# An antibody Fv at the surface of a secreted protein

The starting design is an antibody Fv that sits across a helical patch and neighbouring strands and loops of its target, a secreted protein. Every structure here is a computer model of the two partners together, and every binding outcome is predicted from such models, not measured.

Target sequence, possibly a single domain of the protein: MTCRLAKWRVRLHVERTRHVDCSAPDPSGALDDAYEYDIYRFVDGERCLIARSYIDTPREAHFLSMEIAGKSRLLKDADLLDPLWLFAQAQLRREGKLQLCWLSGRDNGYEPVPADSTSLE

Starting design: VH: EVQLVQSGAEVKKPGSSVKVSCKASNYTLSDFGISWVRQAPGQGLEWMGVINLSFGTINYAQKFQGRVTITADESTSTAYMELSSLRSEDTAVYYCARGLYSSLHDLGYWGQGTLVTVSS VL: NFMLTQPHSVSESPGKTVTISCTRSSGKIERLGAQWYQQRPGSAPTTVIYEDSFRPSGVPDRFSGSIDSSSNSASLTISGLKTEDEADYYCQSVARYPIYLVFGGGTKLTVL

Binder residues carry H: for the heavy chain or L: for the light chain, and target residues have no prefix. Numbering runs sequentially along each chain and follows no antibody scheme.

In the heavy chain, H:Phe55 rests on Pro83 and Leu86 of the helical patch, and H:Leu104 also meets Pro83. H:Tyr101 lies along Asp44 through Arg47, while H:Ser102 hydrogen-bonds to Asp44. The light chain forms salt bridges from L:Arg31 to Asp77, L:Glu51 to Arg73 and L:Asp52 to Lys76. It also covers Ile68 with L:Tyr50 and L:Phe54, and Leu81 with L:Arg96 and L:Ile99.

Each trial mutates the best design so far, called the parent, and is compared with it.

## The heavy-chain loops and CDR-L2

Q: Trial 1 combines H:Thr28 to Asn with L:Glu51 to Met. The threonine, in CDR-H1, has no lasting contact with the target. The glutamate, in CDR-L2, lies against Ile68 and pairs with Arg73, close to the negative Asp79. How does the variant compare?

A: It is expected to be a far weaker binder. Its placement on the target is too uncertain to assign new contacts. Methionine cannot keep the salt bridge, which is a plausible cause, but the two mutations are not tested separately.

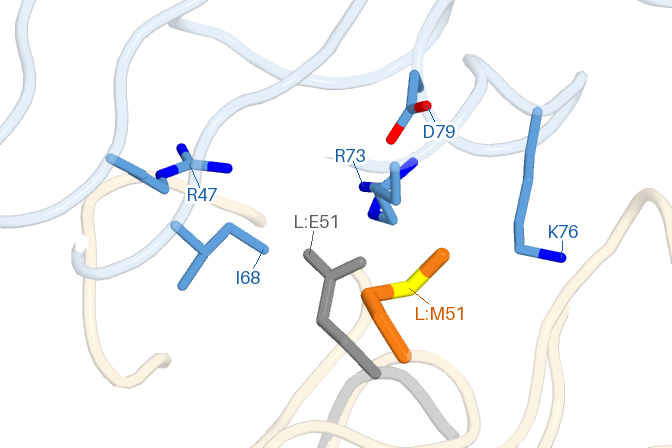
L:Glu51 to Met near Ile68, Arg73, Lys76 and Asp79, with the old side chain gray, the new one orange and target residues blue. In every panel, a dashed line is a polar contact in that particular model; the text counts only contacts that most of the models share.

Q: Trial 2 changes H:Tyr27 to Trp in CDR-H1, where the tyrosine only grazes Arg11. What does the larger ring do?

A: Predicted binding is about the same, and the parent stays. The tryptophan makes no steady contact, suggesting that this position lies at the fringe of the interface.

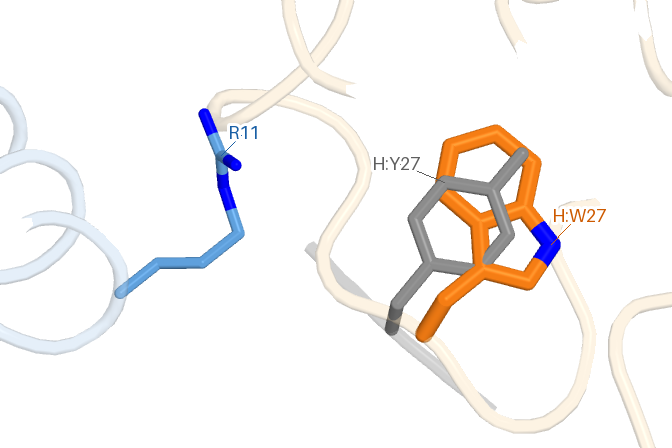
H:Tyr27 to Trp, shown with Arg11.

Q: Trial 3 pairs H:Phe55 to Trp in CDR-H2 with H:Leu104 to Phe in CDR-H3. Both original residues rest on Pro83, and H:Phe55 also covers Leu86. What follows?

A: A weaker binder is expected, and no reliable arrangement of the complex emerges. Enlarging both side chains may crowd the surface around Pro83, though either mutation could be responsible.

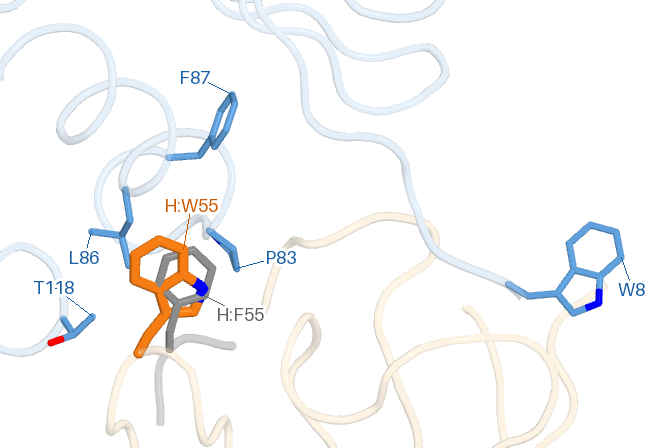
H:Phe55 to Trp, shown with Trp8, Pro83, Leu86 and Phe87.

Q: Trial 4 makes H:Tyr27 to Phe and H:Leu104 to Asp. The tyrosine brushes Arg11, and the leucine sits against Pro83. How does this pair fare?

A: Expected binding is essentially unchanged, so the parent is kept. Neither new residue holds a contact, but H:His105 now meets Ala78 and L:Arg96 meets Leu120. The leucine's contact may be dispensable, or these gains may offset its loss.

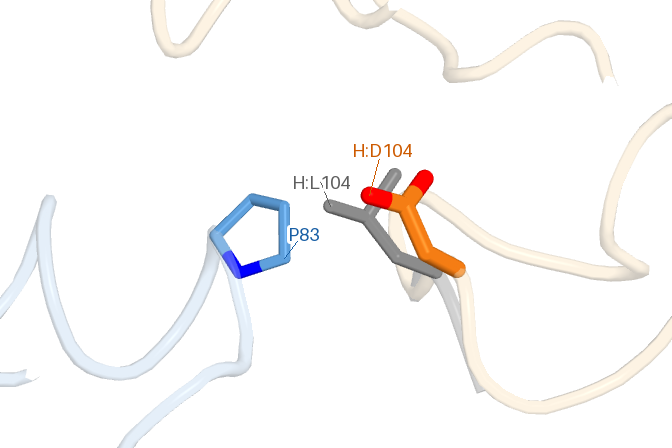
H:Leu104 to Asp, shown with Pro83.

Q: Trial 5 joins H:Asp31 to Tyr, in CDR-H1, with L:Glu51 to Trp. The aspartate touches Trp8, while the glutamate touches Ile68 and bridges to Arg73. What is the effect?

A: This variant is expected to be a much weaker binder, and its contacts cannot be read with confidence. As in trial 1, an uncharged side chain replaces the acid facing Arg73. That points toward a need for negative charge there, although a second mutation clouds both results.

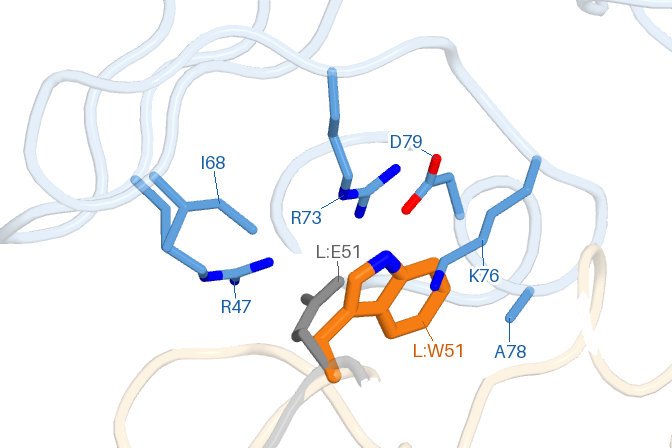
L:Glu51 to Trp, overlaid on the parent's pose, with Ile68, Arg73, Lys76 and Asp79.

## CDR-H2, CDR-L1 and the helical patch

Q: Trial 6 changes H:Thr57 to Ile in CDR-H2. The threonine makes only glancing contact with Leu120 and Glu121 at the end of the target chain. What happens?

A: The result is expected to be a far stronger binder, and it becomes the parent. The isoleucine itself just brushes Leu86, but nearby H:Phe55 gains contact with Phe87. A nonpolar neighbour may help that ring settle onto the hydrophobic helix, since the isoleucine's own contact seems too slight to explain so large a gain.

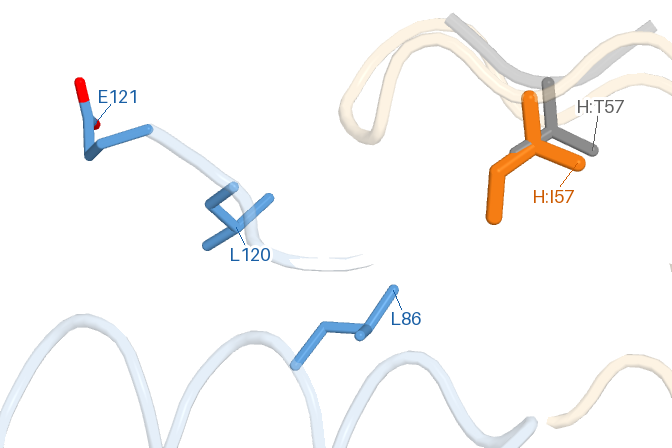
H:Thr57 to Ile, shown with Leu86, Leu120 and Glu121.

Q: Trial 7 combines H:Phe55 to Trp with L:Leu32 to His. In this parent, the phenylalanine nestles among Leu12, Pro83, Leu86, Phe87 and Leu120. The leucine, in CDR-L1, lightly touches Asp77 and Ala78. How does the design respond?

A: It is expected to be a far weaker binder. The tryptophan keeps the helix contacts and reaches Ala90 but gives up Leu12 and Leu120. The histidine grazes Ala78, and L:Glu51 loses a salt bridge that it makes with Lys76 in the parent. Together with trial 3, this suggests that tryptophan fits the site less well, though it is never tried alone.

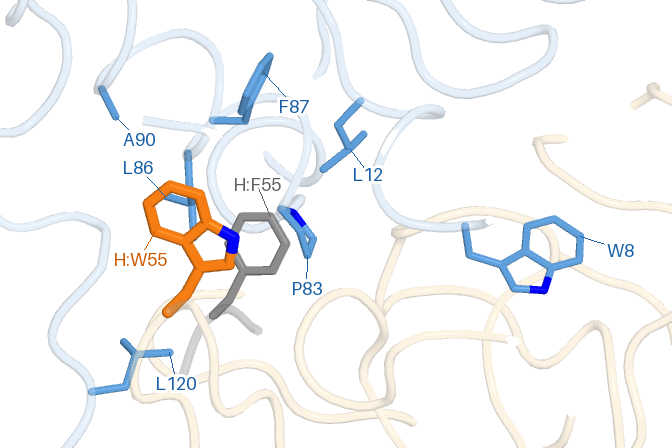
H:Phe55 to Trp, shown with Leu12, Pro83, Leu86, Phe87, Ala90 and Leu120.

Q: Trial 8 changes L:Arg31 to Glu in CDR-L1. The arginine lies against Lys76 and Asp77, forms a salt bridge with Asp77 and hydrogen-bonds to the backbone of Ser104, near the positive Arg106. Its own backbone bonds to those of Asp77 and Ala78. What does reversing the charge do?

A: A much weaker binder is expected. The glutamate pairs with Arg106 and still bonds to the backbones of Asp77 and Ala78, but it puts negative charge beside Asp77. The Ser104 bond disappears, as does the bridge from L:Glu51 to Lys76. Pairing with Arg106 apparently cannot repay these losses.

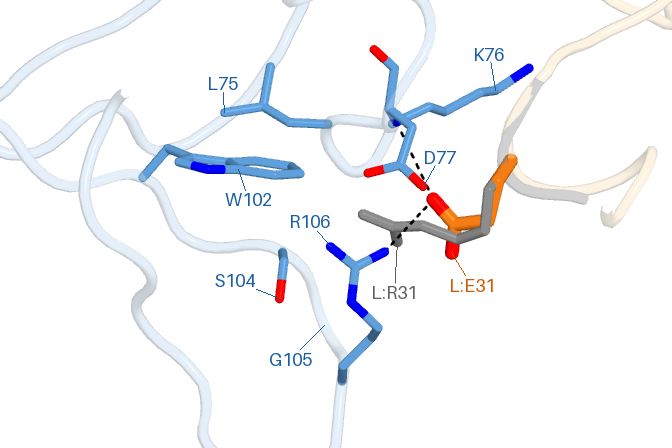
L:Arg31 to Glu, shown with Lys76, Asp77, Ser104 and Arg106.

## The light-chain loops and CDR-H3

Q: Trial 9 pairs L:Leu32 to Gly with L:Ile99 to Thr. The leucine skims Asp77 and Ala78, and the isoleucine, in CDR-L3, rests on Leu81. What is the outcome?

A: The variant is expected to be a far weaker binder, with no dependable placement on the target. Threonine offers Leu81 less nonpolar surface, and glycine may loosen the loop that carries L:Arg31. Either or both could account for the drop.

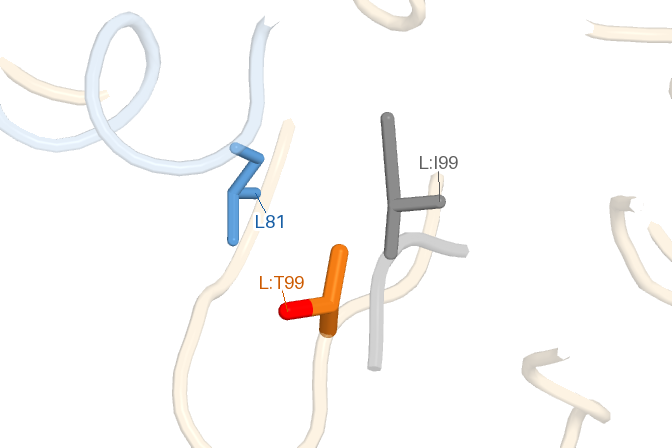
L:Ile99 to Thr, shown with Leu81.

Q: Trial 10 changes L:Phe54 to Trp in CDR-L2, where the phenylalanine lies on the strand residues Ile68 and Lys71. How does the swap turn out?

A: It gives what is expected to be a weaker binder. The tryptophan touches the same residues, but L:Tyr50 loses contact with Ile68, while H:Asp31 gains a salt bridge to Arg9. The bulkier ring may disturb the shared packing around Ile68.

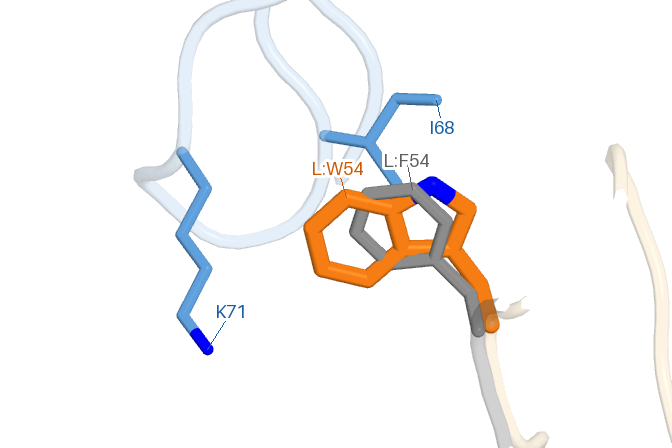
L:Phe54 to Trp, shown with Ile68 and Lys71.

Q: Trial 11 makes H:Tyr101 to Pro and H:Leu104 to Pro, both in CDR-H3. The tyrosine stretches along Asp44, Gly45, Glu46 and Arg47, and the leucine meets Pro83. What results?

A: A far weaker binder is expected, and the Fv shifts on the target. H:Pro101 only skims Arg11, Asp44 and Arg47, while H:Pro104 lies against Arg47, Asp82 and Pro83. H:His105 gains contacts with Ala78 and Leu81, but H:Ser102 loses its hydrogen bonds to Asp44 and L:Tyr50 leaves Ile68. Proline restricts the backbone, so the pair probably reshapes the loop as well as removing a broad aromatic contact.

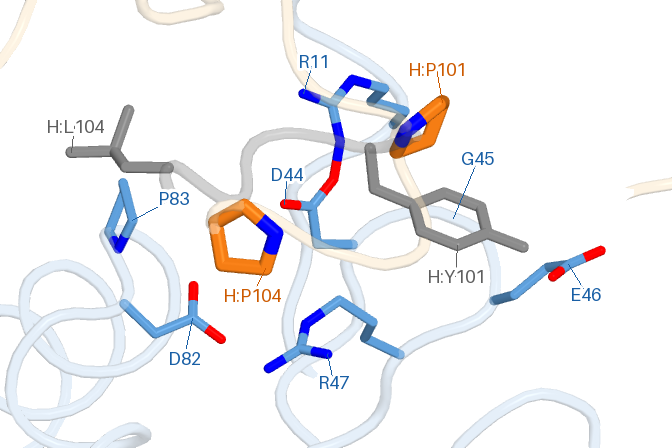
H:Tyr101 to Pro and H:Leu104 to Pro, shown with Arg11, Asp44 through Arg47, Asp82 and Pro83.

Q: Trial 12 changes L:Arg31 to His. The arginine lies along Lys76, bridges to Asp77 and reaches the Ser104 backbone near Arg106. How does histidine compare?

A: This design is expected to be a much weaker binder, and the modelled complex is too uncertain to show contacts. Histidine is shorter and mostly neutral. Read alongside trial 8, the result suggests that the site favors arginine's reach and positive charge.

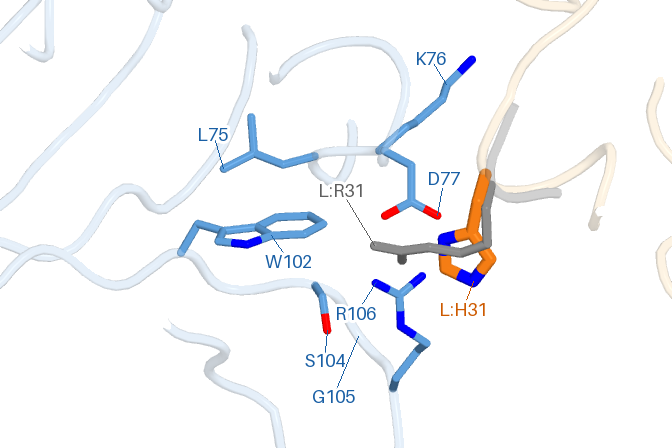
L:Arg31 to His, shown with Lys76, Asp77, Ser104 and Arg106.

## CDR-L3 beside Asp77 and Leu81

Q: Trial 13 changes L:Arg96 to Ser. This arginine touches Leu81 and forms a salt bridge with Asp77, close to the like-charged Arg106. What does a small polar residue do here?

A: The variant is expected to be a stronger binder and becomes the parent. The serine barely reaches Leu81, and L:Phe54 gains contact with Ala69. Relief of repulsion from Arg106 may outweigh the lost salt bridge in this version of the loop, but the contacts do not settle the cause.

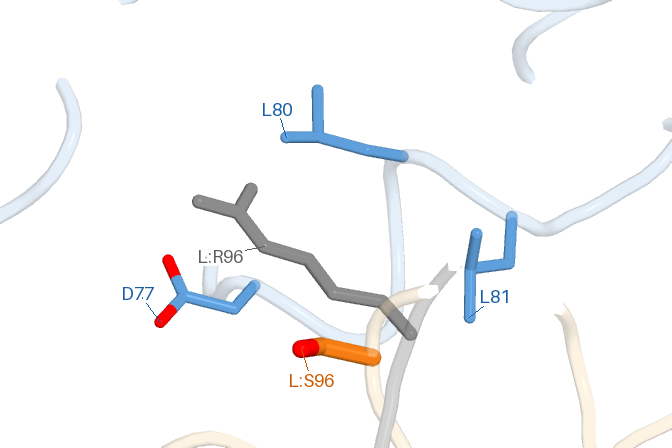
L:Arg96 to Ser, shown with Asp77, Leu80 and Leu81.

Q: Trial 14 combines L:Ser96 to Arg with L:Pro98 to Val. The serine grazes Leu81, and the proline has no steady contact. Where does this leave the design?

A: It is expected to be a stronger binder, and both mutations are kept. L:Arg96 again pairs with Asp77 near Arg106, and the valine lightly touches Leu81. Only the valine distinguishes this design from that of trial 6, so it accounts for the gain over that earlier parent. Replacing proline may let the loop seat the arginine more comfortably. Serine is not tried alongside the valine.

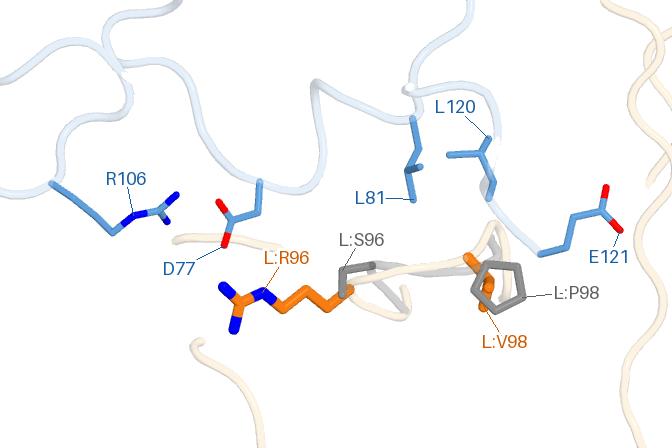
L:Ser96 to Arg and L:Pro98 to Val, shown with Asp77, Leu81, Arg106, Leu120 and Glu121.

## The interface as a whole

The best design overall comes from trial 14. It differs from the start by H:Thr57 to Ile and L:Pro98 to Val, is expected to be a far stronger binder, and has a confidently modelled interface.

Its sequence: VH: EVQLVQSGAEVKKPGSSVKVSCKASNYTLSDFGISWVRQAPGQGLEWMGVINLSFGIINYAQKFQGRVTITADESTSTAYMELSSLRSEDTAVYYCARGLYSSLHDLGYWGQGTLVTVSS VL: NFMLTQPHSVSESPGKTVTISCTRSSGKIERLGAQWYQQRPGSAPTTVIYEDSFRPSGVPDRFSGSIDSSSNSASLTISGLKTEDEADYYCQSVARYVIYLVFGGGTKLTVL

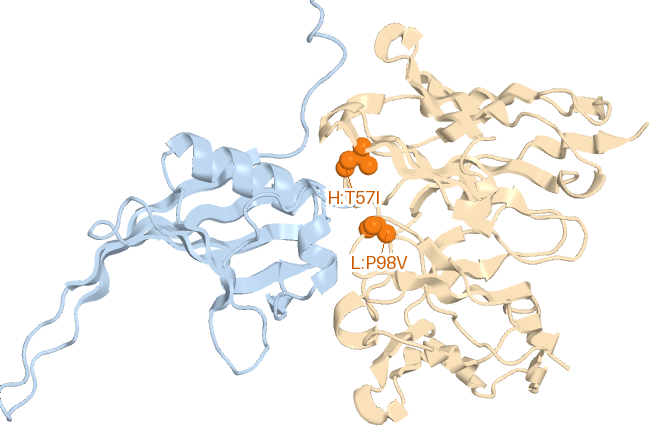
The whole final complex, with the target pale blue, the binder pale orange and side chains that differ from the start as orange spheres.

At the helical patch, the predictions favor nonpolar side chains: H:Phe55 against Pro83, Leu86, Phe87 and nearby Leu12, with H:Ile57 beside it, and L:Ile99 on Leu81, with L:Val98 beside it. L:Leu32 and H:His105 cover Ala78. Elsewhere, they favor keeping H:Tyr101 and H:Ser102 at the Asp44 segment, and the rings of L:Tyr50 and L:Phe54 on Ile68.

Among the charged contacts, the clearest predicted preference is for L:Arg31 at Asp77. The best design also keeps the acids L:Glu51 and L:Asp52 facing the basic patch of Arg73 and Lys76, while the value of L:Arg96 may depend on its loop. H:Tyr27 tolerates other aromatic residues.

The predictions argue against replacing L:Arg31 with glutamate or histidine and against enlarging L:Phe54 to tryptophan. With less certainty, because these mutations come in pairs, they also disfavor tryptophan in place of H:Phe55, prolines in CDR-H3, loss of charge at L:Glu51, and smaller side chains at L:Leu32 and L:Ile99.